Side-chain changes in an antibody Fv designed against a DUF5026 protein

The target was a DUF5026 domain-containing protein from an uncultured Selenomonas species, and the sequence used may be one domain of it. The site consisted mainly of strands and loops bearing aromatic and basic side chains.

Target sequence: MALVITKESPLFDLEKIGVGDFVRARHRTWKEHINGIVVYVCAEKAQIVYLPKIHRATRYFTIRAQEIQNGEWAIVHSRDLASVEKVEMTNGYD

Starting Fv: VH: EVKLEESGGGLVQAGGSMKLSCVASGFTLSLYHMNWVRQSPEKGLEWVAEIQNKIFGSATHYAESVKGRFSISRDDSRSTVYLQMNNLRAEDTGIYYCTRNHEFDGRFIGYWGQGTSVTVSS VL: DIVLTQSPASLAVSPGQRATISCRPSESVSDEVKDYLNWFQQKPGQPPKLLIYAASNLHSGVPARFTGSGSGTDFSLNIHPMEEDDIAMYFCQQSYDDKRTFGGGTKLEIK

Residues are numbered sequentially along each chain, not by an antibody convention. Binder residues are labelled heavy or light. Every structure and every verdict on binding here came from computation, not experiment.

1. The first change was light Tyr96Trp, in CDR-L3, where tyrosine had rested against target Arg56 and made a backbone hydrogen bond to Arg59. The mutant was level with the starting design by the score and was not kept. Tryptophan lay against target Ile54 instead, perhaps trading one set of contacts for another of similar worth.

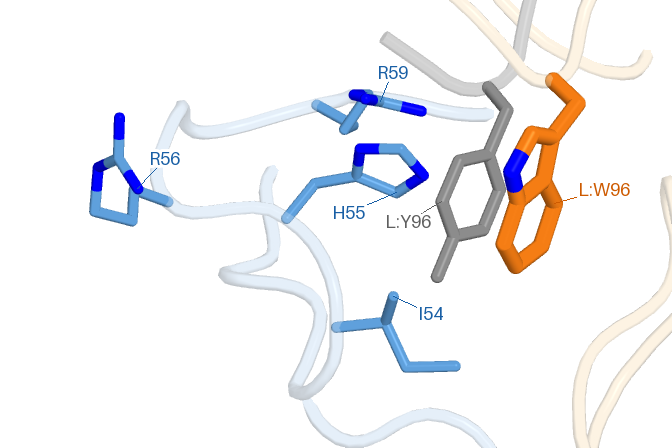
Light Tyr96Trp is shown with the old side chain in gray, the new one in orange, and target Ile54, His55, Arg56 and Arg59 in blue. Here and below, any dashes link polar atoms that lie close in one sampled model; the text goes by what most predictions agree on, which may be fewer bonds.

2. Heavy Phe104Val, in CDR-H3, was paired with light Asp97Thr, in CDR-L3. The phenylalanine had leaned on target Trp30, while the aspartate had no lasting contact. The score was essentially unchanged, and neither change was retained. Valine only grazed target Trp30, Phe61, Thr62 and Glu67, and threonine grazed His55. The aromatic ring seemed dispensable, unless the two changes offset each other.

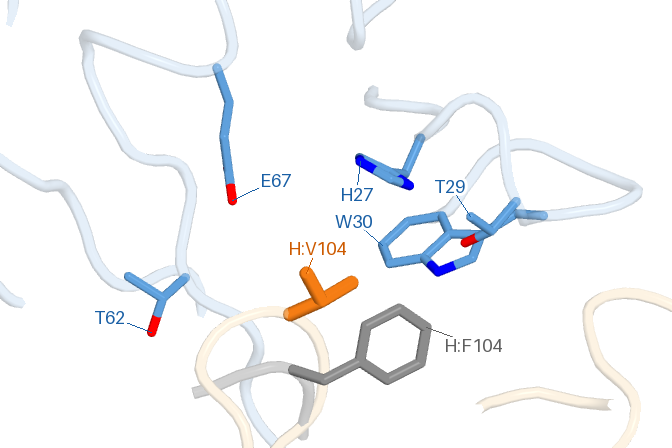
Heavy Phe104Val is shown with target His27, Thr29, Trp30, Thr62 and Glu67.

3. Heavy Glu103Asn replaced a CDR-H3 glutamate that formed salt bridges with target Lys45 and Arg64 and a backbone hydrogen bond to Thr62. This change was predicted to destabilize the complex. No reliable binding arrangement emerged, probably because the shorter, neutral asparagine could not bridge the two positive charges.

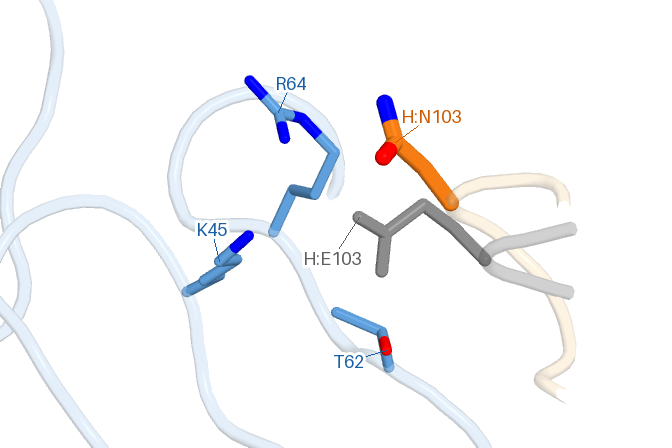
Heavy Glu103Asn is shown with target Lys45, Thr62 and Arg64.

4. In CDR-H1, heavy Leu31Lys altered a residue that sat against target Tyr40 and made backbone hydrogen bonds to Gln47 and Tyr60. The mutant was inferior by the score, and its placement was uncertain. Lysine may have been a poor partner for the tyrosine ring while also bringing positive charge near target Lys45.

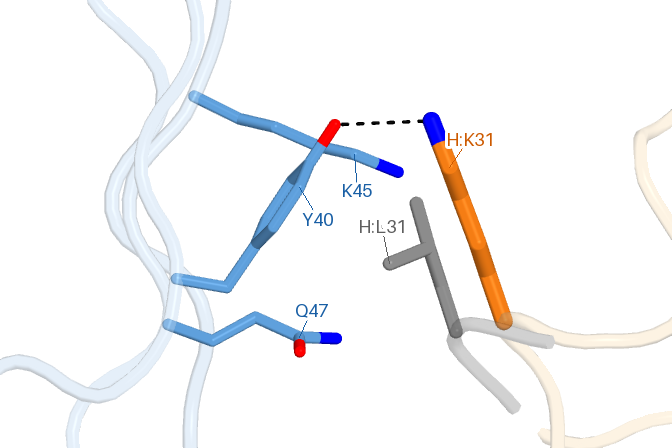
Heavy Leu31Lys is shown with target Tyr40, Lys45 and Gln47.

5. Heavy Asp105Met changed a CDR-H3 residue that only brushed target Tyr50 and Tyr60. The prediction was a less stable complex, with no dependable pose. Such faint contacts did not explain the loss, though aspartate may have helped shape the loop.

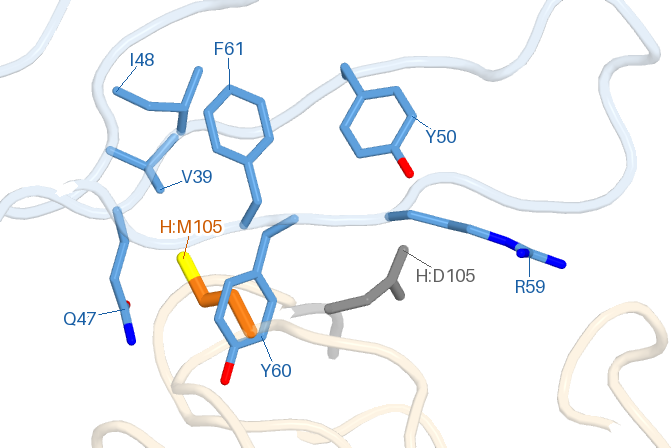
Heavy Asp105Met is laid onto the earlier design's pose, with target residues including Tyr50, Arg59, Tyr60 and Phe61.

6. Light Asp98Tyr altered a CDR-L3 position with no persistent target contact. The score did not separate this mutant from the starting design, which was retained. Tyrosine found no lasting partner either, suggesting that the position lay outside the working interface.

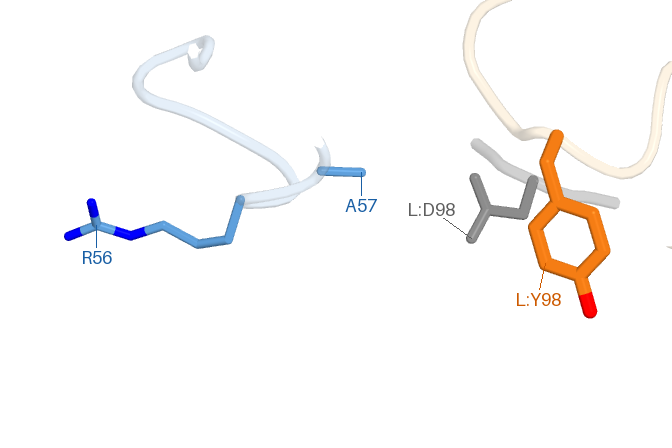
Light Asp98Tyr is shown with target Arg56 and Ala57.

7. Heavy Glu103Asp shortened the acid that bridged target Lys45 and Arg64. It came with light Val33Met, in CDR-L1, where valine had fitted against target Trp30 and Ile34 and shared a backbone hydrogen bond with Lys31. Together they were predicted to destabilize the complex, and no trustworthy pose was found. Aspartate may have lacked reach, or methionine may have crowded its neighbours.

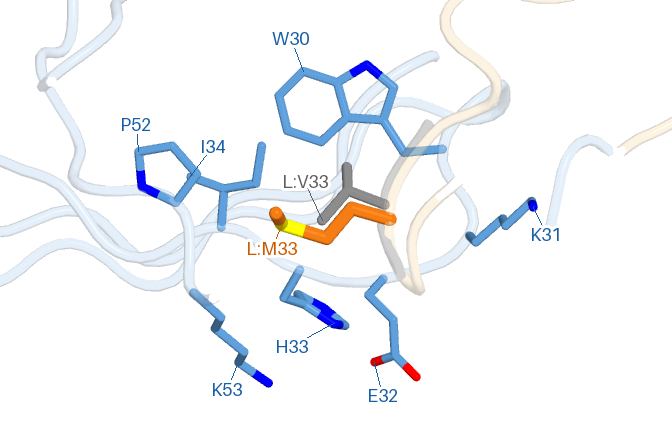
Light Val33Met is shown with target residues including Trp30, Lys31 and Ile34.

8. Heavy Glu103Asp was then combined with heavy Asp105Pro, altering both the salt-bridging residue and the one beside target Tyr50 and Tyr60. By the score, the pair was inferior to the starting design. The mutant could not be placed reliably. A shorter acid or a proline-constrained backbone could have disturbed CDR-H3, but their effects were not separable.

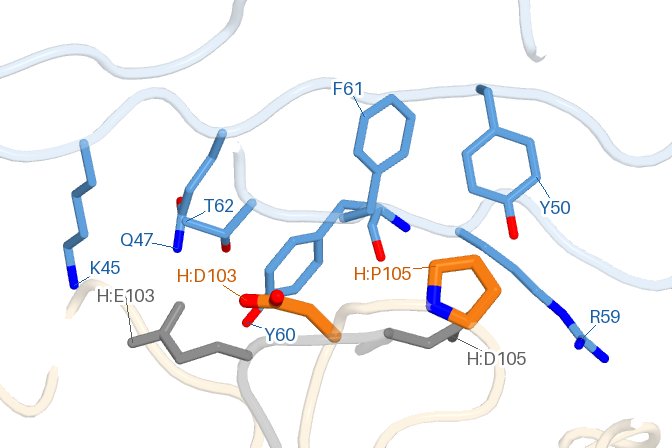
Heavy Glu103Asp and Asp105Pro are laid onto the earlier design's pose, with target residues including Lys45, Tyr50, Tyr60 and Thr62.

9. Heavy Asp105Val put a branched side chain where aspartate had skimmed target Tyr50 and Tyr60. It was predicted to destabilize the complex severely, and the pose was again unresolved. With methionine, proline and valine all in poorer mutants, this loop position probably needed aspartate's polarity or backbone preferences.

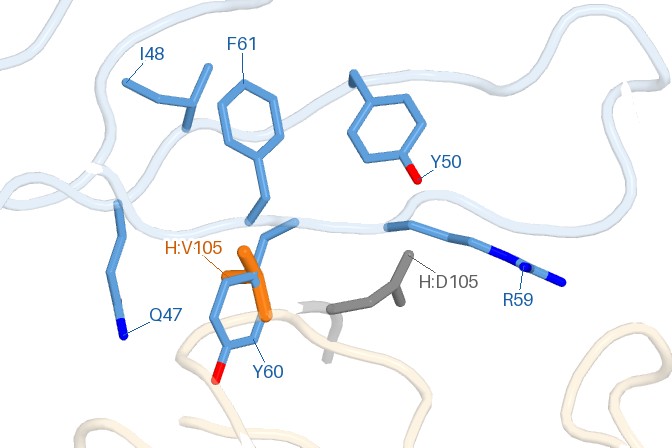
Heavy Asp105Val is laid onto the earlier design's pose, with target residues including Gln47, Tyr50, Arg59 and Tyr60.

10. Light Asn57Val, in CDR-L2, replaced an asparagine lying against target Thr29. The mutant was superior by the score and became the best design so far. Valine kept that contact, although heavy Ile55 lost touch with target Tyr40. A small nonpolar group may have suited the threonine's methyl better than an amide did.

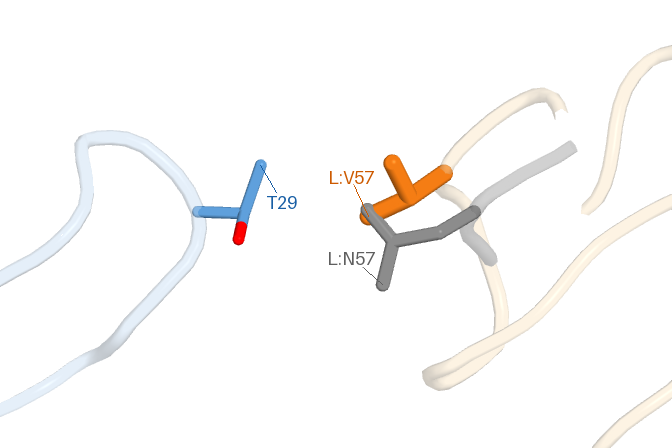
Light Asn57Val is shown with target Thr29.

11. Heavy His33Lys exchanged a CDR-H1 ring that rested on target Tyr60 for a flexible, charged chain. It proved inferior by the score to the best design so far. Lysine made a backbone hydrogen bond to Tyr60, and light Glu32 gained a salt bridge with target Lys53. However, heavy Leu31 lost its bond to Tyr60, and heavy Phe56 lost target Thr58 and Arg59. The histidine ring had probably helped organize this patch.

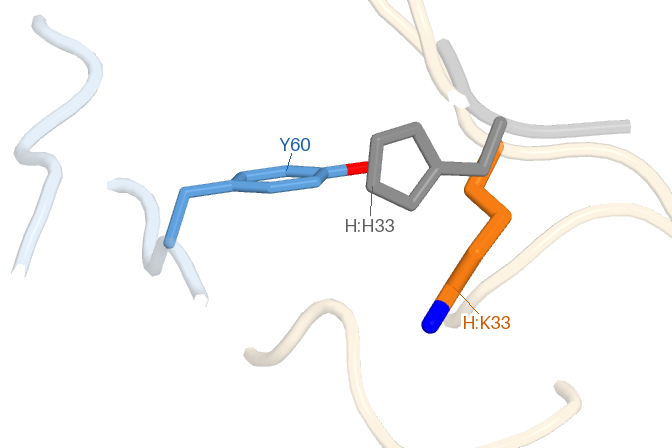
Heavy His33Lys is shown with target Tyr60.

12. In CDR-L1, light Glu32Leu replaced an acid in contact with target Lys53. A less stable complex was predicted. Leucine made only glancing contact with target Lys31 and Glu32, and likely lacked the charge to suit this lysine-bearing loop surface.

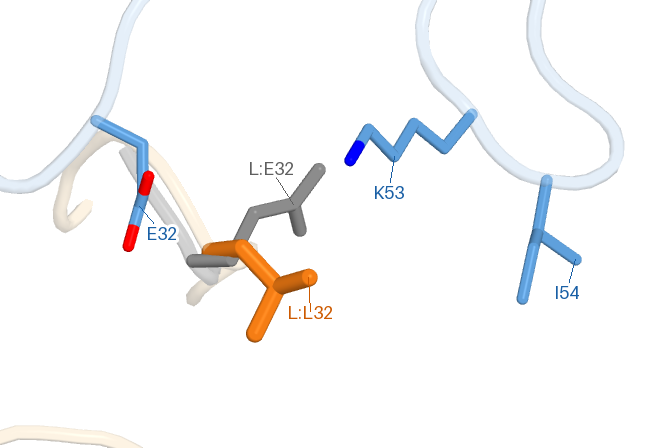
Light Glu32Leu is shown with target Glu32, Lys53 and Ile54.

13. Heavy Tyr32Leu, in CDR-H1, removed a tyrosine that hydrogen-bonded to target Lys45. The change was predicted to stabilize the complex and was carried forward. Leucine scarcely reached target Tyr60, but nearby hydrogen bonds shifted. Heavy Asn53 gained one to target Gln47, and heavy His102 bonded to Tyr60 in place of heavy Leu31 and Asn101. The backbone pairing with target Thr62 passed from heavy Glu103 to Phe104. The smaller residue may have let the loops settle more favorably.

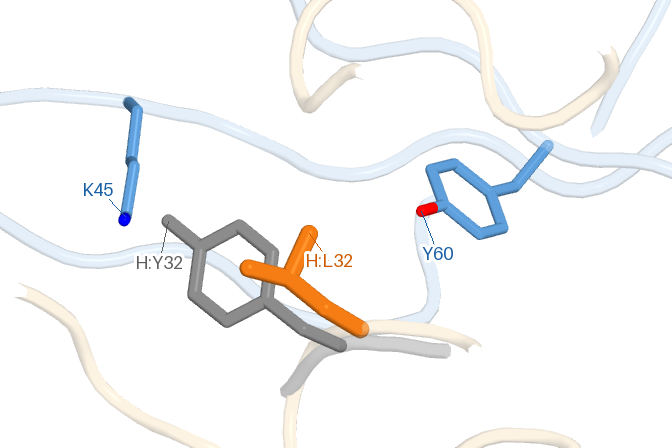
Heavy Tyr32Leu is shown with target Lys45 and Tyr60.

14. Light Asp31Tyr enlarged a CDR-L1 residue that lightly touched target Lys31, Ile54 and Arg59. This mutant was far inferior by the score, and no credible pose was obtained. Losing a negative charge among basic residues, or adding a bulky ring there, could have been responsible.

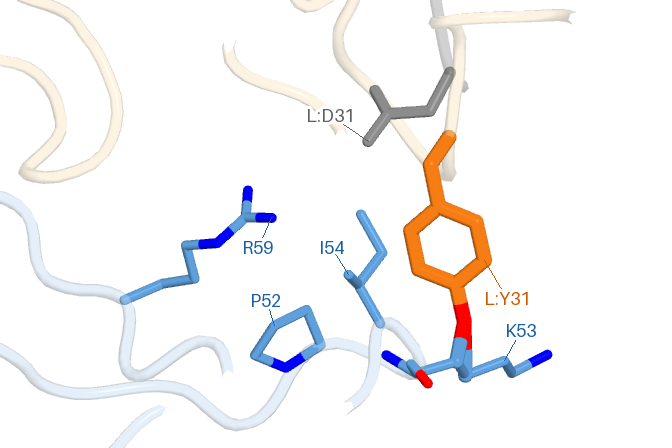
Light Asp31Tyr is shown with target Pro52, Lys53, Ile54 and Arg59.

15. Heavy Arg107Asp reversed the charge of a CDR-H3 residue pressed against the like-charged target Arg59. The score stayed about the same, so arginine remained. Aspartate formed a salt bridge with Arg59 and a hydrogen bond to target Tyr50, while light Asp31 paired with target Arg56. Those gains were perhaps cancelled by lost hydrogen bonds from heavy His102, light Tyr36 and light Tyr96 to target Tyr60, Arg59 and His55, respectively.

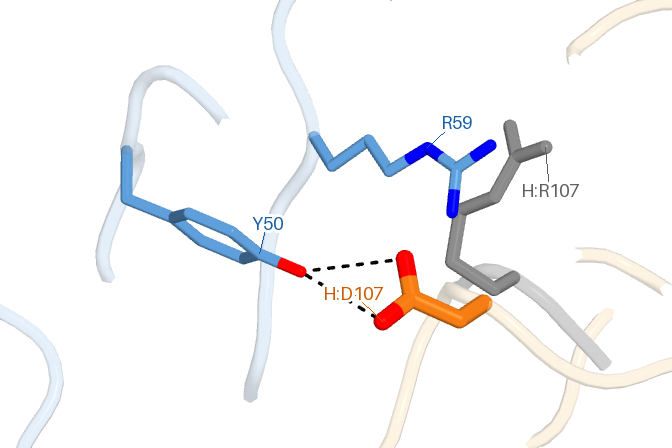
Heavy Arg107Asp is shown with target Tyr50 and Arg59.

16. Heavy Ile55Tyr, in CDR-H2, was introduced with light Asp98Ser. The isoleucine had contacted target Val39, and the aspartate had just grazed Ala57. The double mutant was superior by the score, and both changes were kept. Tyrosine covered target Val39 and Tyr40, whereas serine had no stable partner. Broader aromatic contact was a plausible cause, but neither change was tested alone.

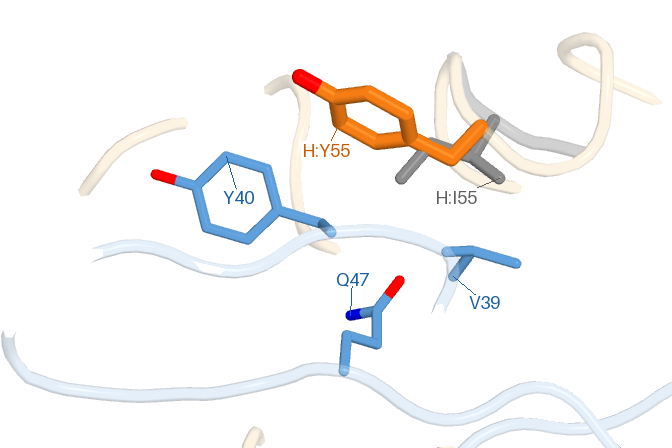
Heavy Ile55Tyr is shown with target Val39, Tyr40 and Gln47.

17. Heavy His102Ser shrank a CDR-H3 residue that made a backbone hydrogen bond to target Tyr60. The mutant was predicted to form a more stable complex and was adopted. Serine preserved the bond, and light Tyr96 regained a backbone hydrogen bond to target Arg59. The smaller side chain may have eased the loop's fit, though the contacts offered little direct explanation.

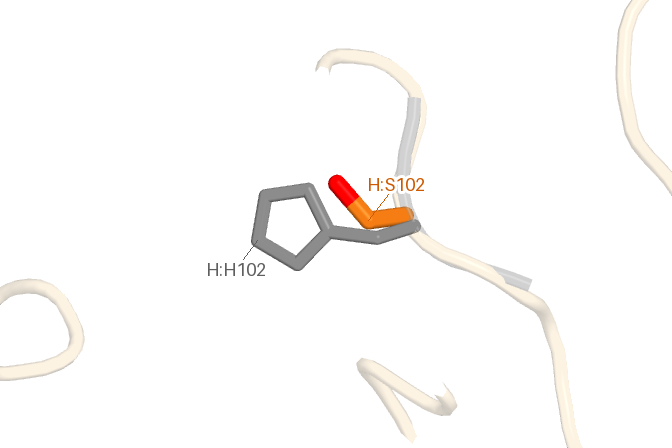
Heavy His102Ser is shown with no target residue close enough to be drawn.

The best design overall carried heavy Tyr32Leu, Ile55Tyr and His102Ser with light Asn57Val and Asp98Ser. It was far superior to the starting design by the score, and its interface was predicted with confidence.

Final Fv: VH: EVKLEESGGGLVQAGGSMKLSCVASGFTLSLLHMNWVRQSPEKGLEWVAEIQNKYFGSATHYAESVKGRFSISRDDSRSTVYLQMNNLRAEDTGIYYCTRNSEFDGRFIGYWGQGTSVTVSS VL: DIVLTQSPASLAVSPGQRATISCRPSESVSDEVKDYLNWFQQKPGQPPKLLIYAASVLHSGVPARFTGSGSGTDFSLNIHPMEEDDIAMYFCQQSYDSKRTFGGGTKLEIK

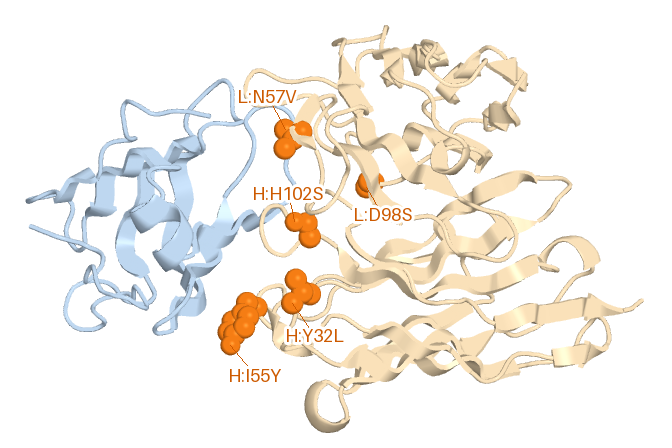
The final complex is shown with the target in pale blue, the binder in pale orange, and side chains differing from the start as orange spheres.

Against this target, the predictions favored a CDR-H3 hydrogen-bonded along the strand carrying target Tyr60 and Thr62, with heavy Glu103 reaching target Lys45 and Arg64. They favored Asp at heavy 105, a small residue at heavy 102 and Leu at heavy 32. Around target Tyr40 and Tyr60, the preferred surface was nonpolar or aromatic, supplied by heavy Leu31, His33, Phe56 and probably Tyr55.

On the light chain, the predictions favored Val57 against target Thr29 and acids at positions 31 and 32 near the target's lysines. Light Val33 against target Trp30 and Ile34, and light Asp35 paired with target Lys31, persisted in the final interface. The changes to avoid were lysine at heavy 31 or 33, a shorter side chain at heavy 103, and hydrophobic replacements for heavy Asp105 or light Asp31 and Glu32, even where the acid made little direct contact.